Researcher: The target is a PWI domain-containing protein from Rodentolepis nana: MLTGSIITLTPKARQELEKWCVNKLSAFQTGNVDIPTLISVLCDMEEDQDVLECIESSFGKSQRVSNFSKAFVEKRANLMGATA

The starting nanobody, numbered sequentially along its chain: QVQLVESGGGLVQAGGSLRLSCAASGRTSRILSMGWFRQAPGKEREFVAVVRFIVRETDYAHSVKGRFTISRDNAKNTVYLQMNSLKPEDTAVYYCAVDKGPSRRAEDLYWGQGTQVTVSS

Predicted structure:
Amino acid sequence: MLTGSIITLTPKARQELEKWCVNKLSAFQTGNVDIPTLISVLCDMEEDQDVLECIESSFGKSQRVSNFSKAFVEKRANLMGATA
Amino acid sequence: QVQLVESGGGLVQAGGSLRLSCAASGRTSRILSMGWFRQAPGKEREFVAVVRFIVRETDYAHSVKGRFTISRDNAKNTVYLQMNSLKPEDTAVYYCAVDKGPSRRAEDLYWGQGTQVTVSS
């Protein structure tokens, strides 16, 4: 019996996560980074390591990047409604 | 499963121009880059141009620098290849490609069916 194995954000939760990302990333030097595209990609990534790698490829490796990656994963988990 | 549709190929005289388009549809989230490859008869498929989506960077094969320009319509998942000063050596099937993941695996790379470009002397 197959069940859905991928949990996606509701439209409201996705909107809130995107808004949160815009706010958090406002402190970064964005250079030539397309912030809306980055946020859209991150919201669709399921694996924490992919999230980290995507952010690192966009901004370089740093403690700030590591901290944002962890905060993003936590924020998304909370918005998925920790329904349990 | 992303679908790629190329258009804009055809027959053109040497020195002429063509503009190729590639529209991505289906599961288009997580697209990291889009680009063009080409394959002439009897030759291996070779890289032509790429645009990265998140960090706005482009790159080109040496043989096309200064003649070809890749661009992207941000509102659509569409990229274009403007090909100027075309030479008979540019004759090939041009393939659009999409990279959807930060993984090293080929399954994150998707290909179109190709569009023929023929440059006559």

Modeller: All structures and binding outcomes here are computed, not measured.

Researcher: The binder's Val55, in CDR2, rests against target Ser58. True or false: V55T would outperform the starting design.

Modeller: False, it is predicted to underperform. The variant has no reliable pose, so I can't describe its contacts. Threonine swaps a methyl for a hydroxyl, which suggests this spot prefers a nonpolar side chain.

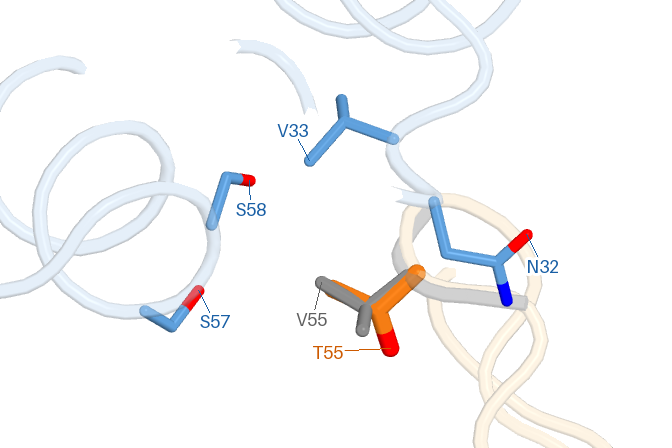
V55T near target Asn32, Val33, Ser57 and Ser58, with the old side chain gray, the new one orange and target residues blue. Each close-up shows one of several predicted models, with close polar atoms joined by dashes; the discussion ignores those that don't recur across predictions.

Researcher: Pro102 in CDR3 lies against target Met45 and Asp50. Can you tell me whether P102R damages the interface?

Modeller: Yes, predicted binding suffers, and the placement becomes uncertain. Despite the nearby acid, a long, flexible arginine may be a poor substitute for proline's compact ring.

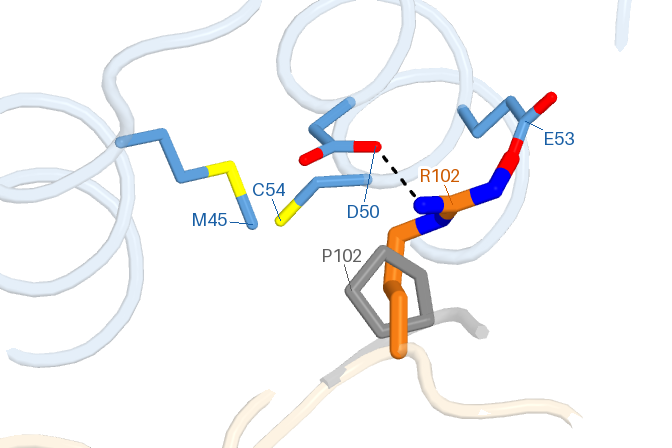
P102R near target Met45, Asp50, Glu53 and Cys54.

Researcher: Next along CDR3, Ser103 has no lasting contact with the target. Before I order S103R, does it hurt binding?

Modeller: No, it is predicted to help, and the variant becomes the incumbent. Arg103 forms salt bridges with target Glu47, Asp50 and Glu53 and leans on Gln49 and Glu53, while the binder's Pro102 gains target Cys54. A positive charge reaching this acidic patch is the likely benefit.

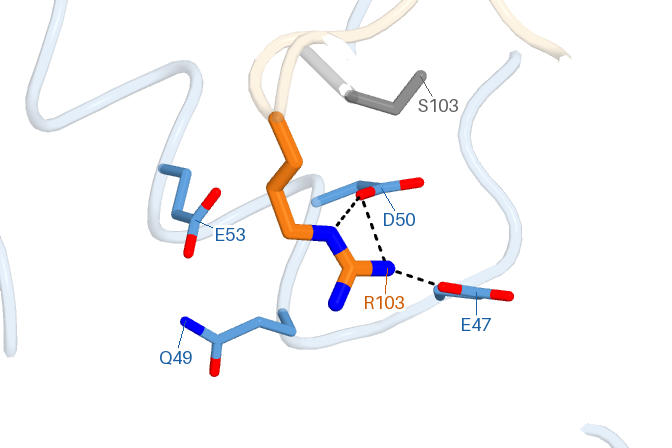
S103R near target Glu47, Gln49, Asp50 and Glu53.

Researcher: Ile54 in CDR2 touches target Leu38 and Val41 and makes a backbone-to-backbone hydrogen bond with Asp34. What is the expected outcome of I54V?

Modeller: Probably improved binding, so we carry it forward. Val54 keeps the hydrogen bond and Leu38 but loses Val41. The binder's Arg56 gains a backbone bond to target Asn32, though Arg103 loses its bridge to Glu53. The smaller side chain may let CDR2 settle more comfortably.

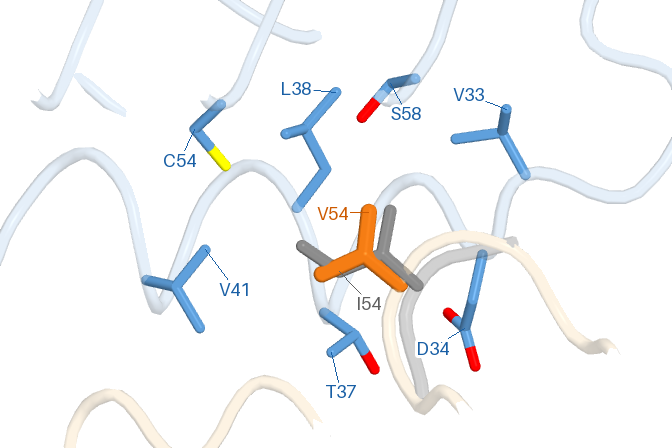
I54V near target Asp34, Leu38 and Val41.

Researcher: Ser29 in CDR1 now only grazes target Asp44. Does S29T compromise binding relative to the incumbent?

Modeller: No, the predictions are about level, and the incumbent stays. Thr29 sits against Asp44, but that contact apparently adds little.

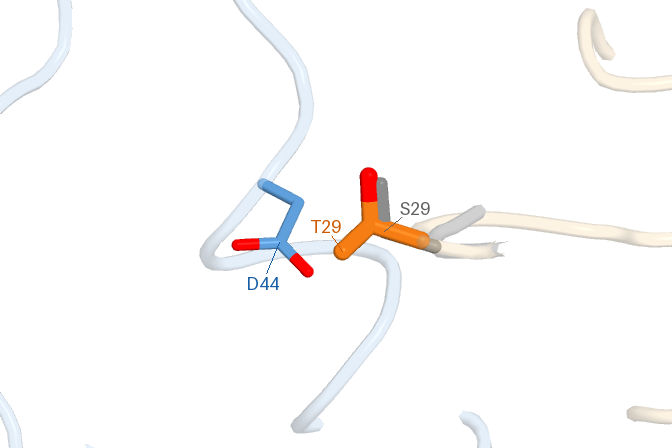
S29T near target Asp44.

Researcher: Glu57 in CDR2 just brushes target Asn32. Would E57P hurt how the binder sticks?

Modeller: Yes, it's predicted to hurt, so Glu57 stays. Pro57 makes no stable contact. The binder's Arg56 stops resting on target Asp34, while Val54 picks up Thr37. Proline's constrained backbone may disturb the neighbouring loop residues.

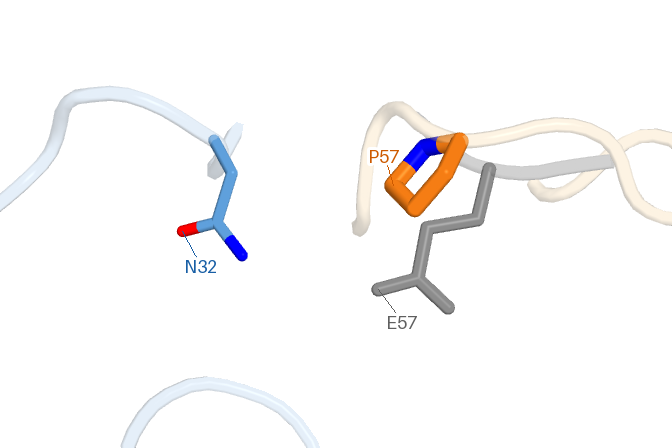
E57P near target Asn32.

Researcher: Now V55M+E57T+R104G. The binder's Val55 touches target Ser58, Glu57 brushes Asn32, and Arg104 in CDR3 has no lasting contact. True or false: this variant would outperform the incumbent.

Modeller: True, in the predictions, and all three edits carry forward. Met55 touches target Val33 as well as Ser58, and its backbone hydrogen-bonds to Asn32. Thr57 and Gly104 make no stable contact. The binder's Arg56 loses its backbone-to-backbone bond with Asn32, and Asp108 comes near the like-charged target Asp50. Methionine's longer nonpolar reach could help, but no edit can be credited separately.

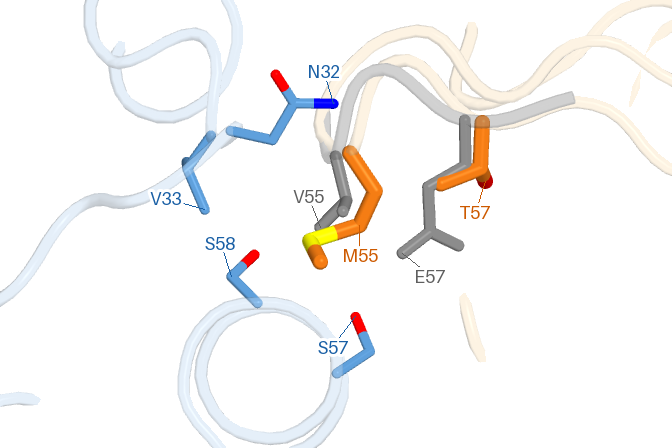
V55M+E57T near target Asn32, Val33, Ser57 and Ser58.

Researcher: Leu32 in CDR1 lies against target Val41 and Met45. Can you tell me whether L32F damages the interface?

Modeller: Yes, predicted binding suffers badly, so we keep leucine. Phe32 retains those contacts and adds target Cys54, but the binder's Arg103 and Arg105 both lose their salt bridges to Glu47. Its Asp108 is no longer near target Asp50, which evidently doesn't compensate. The larger ring may push CDR3 out of position.

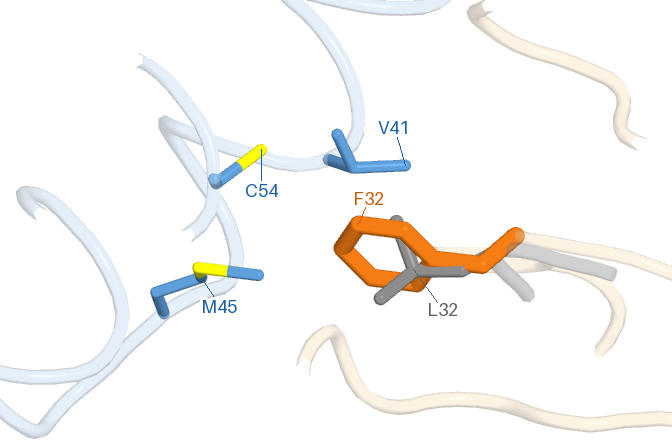
L32F near target Val41, Met45 and Cys54.

Researcher: The binder's Pro102 now nestles against target Met45, Asp50, Glu53 and Cys54. Before P102S goes on the order sheet, does it hurt binding?

Modeller: Yes, the predicted loss is large, and proline stays. Ser102 holds no stable contact. The binder's Leu32 loses target Met45, and Arg103 loses Glu47 and Gln49, although Ser29 gains a hydrogen bond to Asp44. Proline probably both fills this spot and shapes the loop for its neighbours.

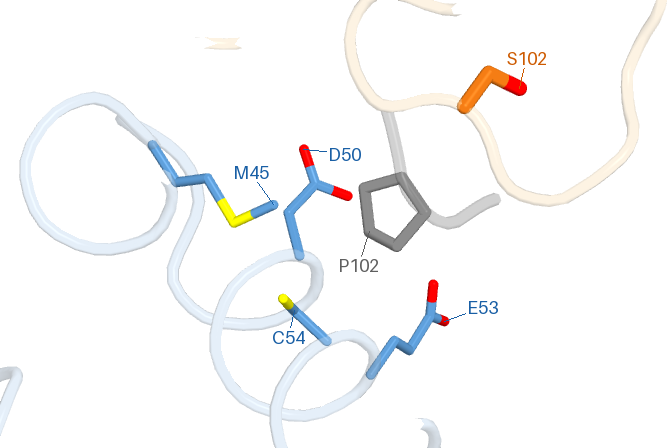
P102S near target Met45, Asp50, Glu53 and Cys54.

Researcher: Arg30 in CDR1 rests on target Asp44. What is the expected outcome of R30V?

Modeller: Probably diminished binding, so the incumbent stands. Val30 still touches Asp44, the binder's Ser29 gains a hydrogen bond to it, and Asp108 is no longer close to target Asp50. Those contacts don't explain the decline. Losing a positive charge beside an acidic surface might.

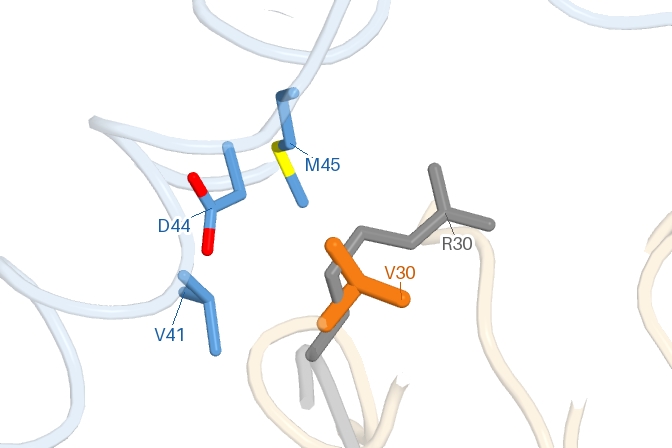
R30V near target Val41, Asp44 and Met45.

Researcher: Arg105 in CDR3 forms salt bridges with target Glu47 and Asp50. Does R105T compromise binding?

Modeller: Yes, severely in the predictions, so arginine stays. Thr105 has no lasting contact. The binder's Arg103 also loses target Glu47 and Gln49, and Leu32 loses Met45. Short and uncharged, threonine cannot replace bridges that seem to steady the surrounding interface.

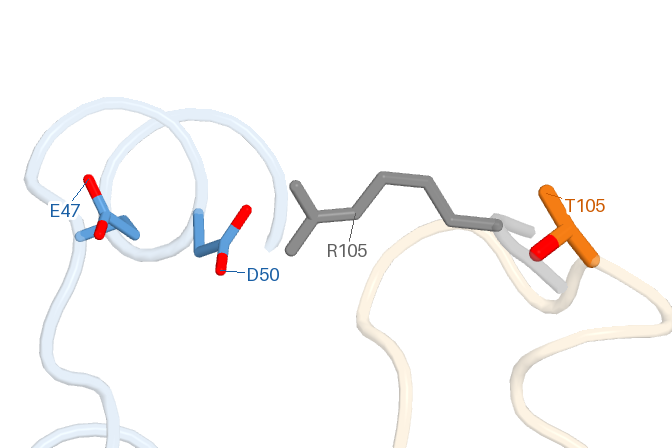
R105T near target Glu47 and Asp50.

Researcher: The binder's Val54 touches target Leu38 and shares a backbone hydrogen bond with Asp34. Would V54T hurt how it sticks?

Modeller: Yes, it's predicted to hurt a great deal, and we keep valine. Thr54 preserves the backbone bond but touches target Thr37 in place of Leu38. The two side chains are similar in shape, so the likely problem is a hydroxyl in a hydrophobic spot.

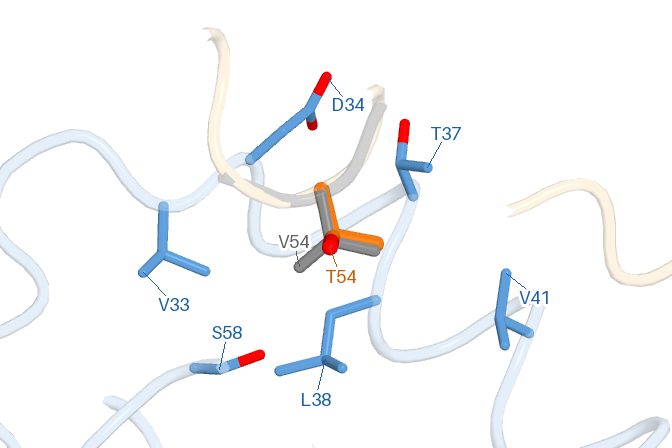
V54T near target Asp34, Thr37 and Leu38.

Researcher: Take that same valine, beside target Leu38 and Asp34. True or false: V54K would outperform the incumbent.

Modeller: False, it is expected to fall far short, so it isn't kept. No trustworthy pose emerges. A long, charged side chain presumably fits poorly where compact, nonpolar valine does best.

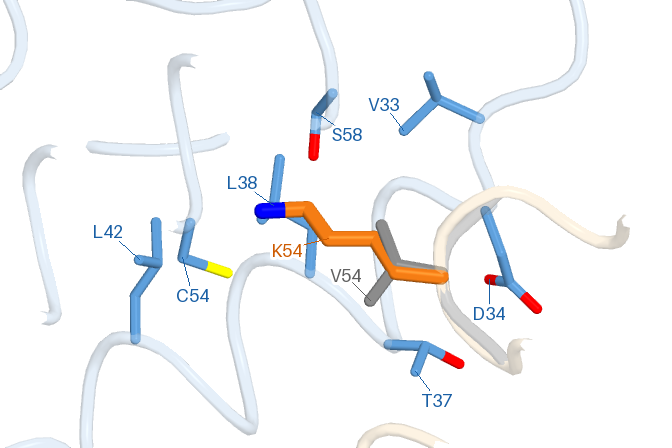
V54K laid onto the earlier design's pose, near target Val33, Asp34, Leu38 and Leu42.

Researcher: Consider F53L+R56G+R103K. In CDR2, Phe53 grazes target Asp34 and Thr37, while Arg56 rests on Asp34 and hydrogen-bonds to the Asn32 backbone. In CDR3, Arg103 bridges to target Glu47 and Asp50 and touches Gln49 and Glu53. Can you tell me whether this variant damages the interface?

Modeller: Yes, predicted binding drops sharply, with no dependable pose, and the incumbent remains. Glycine removes a contacting side chain, lysine keeps the charge but lacks arginine's broad hydrogen-bonding group, and leucine replaces an aromatic ring. Any of these could contribute.

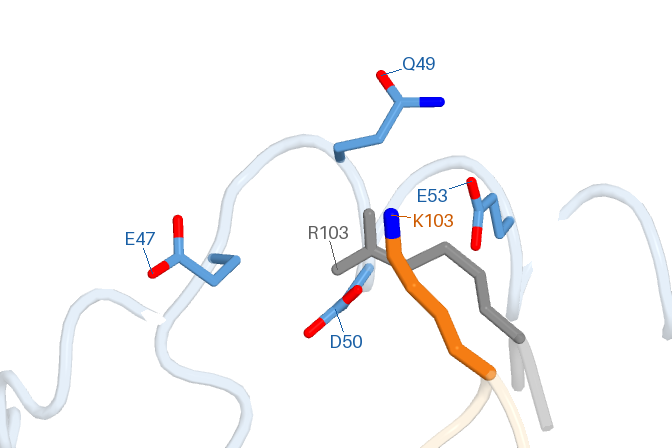
R103K near target Glu47, Gln49, Asp50 and Glu53.

Researcher: What about L32F+R56S+R105S? The binder's Leu32 touches target Val41 and Met45, Arg56 contacts Asn32 and Asp34, and Arg105 bridges to Glu47 and Asp50. Before I order it, does it hurt binding?

Modeller: Yes, a large loss is predicted, so none of it carries forward. Phe32 again adds target Cys54. Ser56 keeps the bond to Asn32 but leaves Asp34, and Ser105 makes no stable contact. The binder's Arg103 trades its Glu47 bridge for Glu53, Met55 loses its bond to Asn32, and Pro102 loses Asp50. The result fits the earlier declines with L32F and R105T, but the share of each edit is unknown.

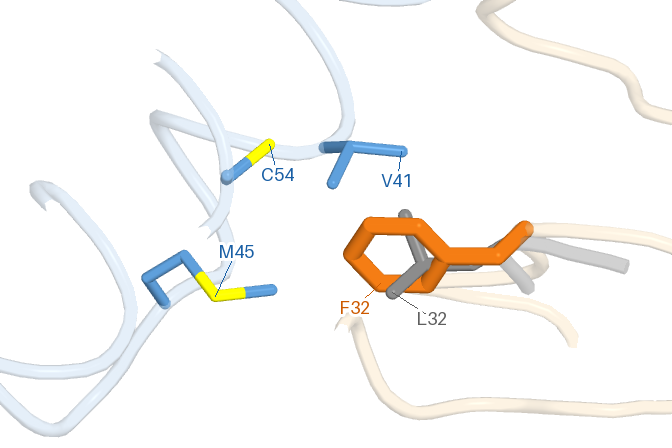
L32F near target Val41, Met45 and Cys54.

Researcher: Back to the binder's Pro102, against target Met45, Asp50, Glu53 and Cys54. What is the expected outcome of P102Y?

Modeller: Probably much weaker binding, with no reliable pose, so proline stays. Tyrosine may be too bulky, but small serine also fares poorly, as does arginine. That points to proline's particular shape and rigidity.

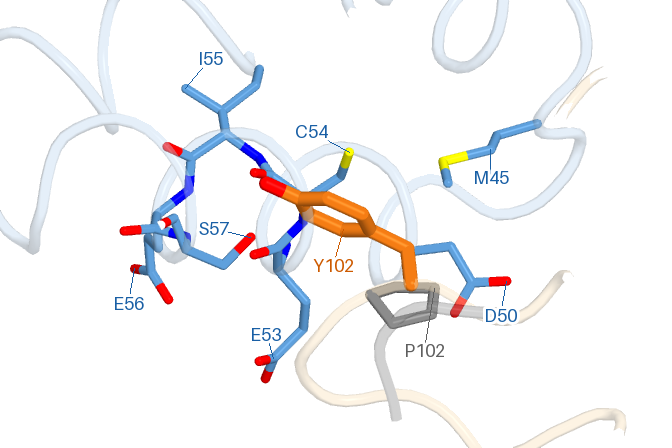
P102Y laid onto the earlier design's pose, near target Met45, Asp50, Glu53 and Cys54.

Researcher: Which design comes out best overall?

Modeller: The one carrying I54V+V55M+E57T+S103R+R104G. Its predicted binding is far better than the starting design's, and its interface is modelled with confidence.

Its sequence is: QVQLVESGGGLVQAGGSLRLSCAASGRTSRILSMGWFRQAPGKEREFVAVVRFVMRTTDYAHSVKGRFTISRDNAKNTVYLQMNSLKPEDTAVYYCAVDKGPRGRAEDLYWGQGTQVTVSS

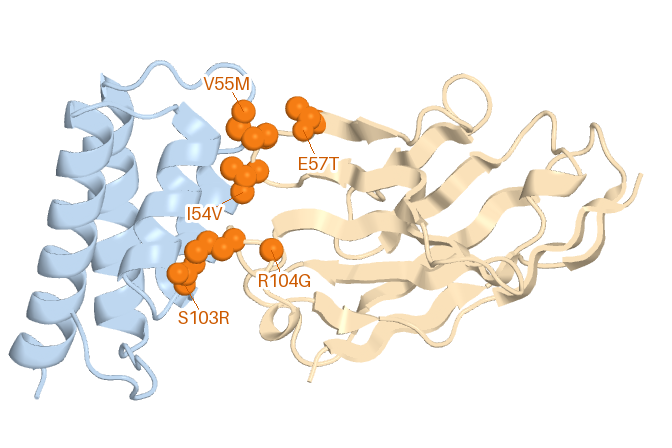
The whole final complex, with the target pale blue, the binder pale orange and side chains that differ from the start as orange spheres.

Researcher: What does this target want from a binder?

Modeller: The predictions favor positive charge facing the target's Glu47 and Asp50, supplied by arginines at binder positions 103 and 105. Beside them, they favor proline at 102, against target Met45 and Cys54. In CDR1, leucine at 32 suits target Val41 and Met45, and arginine at 30 does better than valine beside Asp44.

In CDR2, they favor a small hydrophobic valine at 54, touching target Leu38 while its backbone bonds to Asp34. Methionine at 55 and arginine at 56 cover target Asn32, Val33, Asp34 and Ser58, though neither residue's contribution is isolated.

They disfavor polar or charged side chains at binder position 54, threonine at 55, proline at 57, phenylalanine at 32, and giving up Pro102 or Arg105. An added contact is not enough by itself, especially when the salt bridges to the target's acidic patch are disrupted in exchange.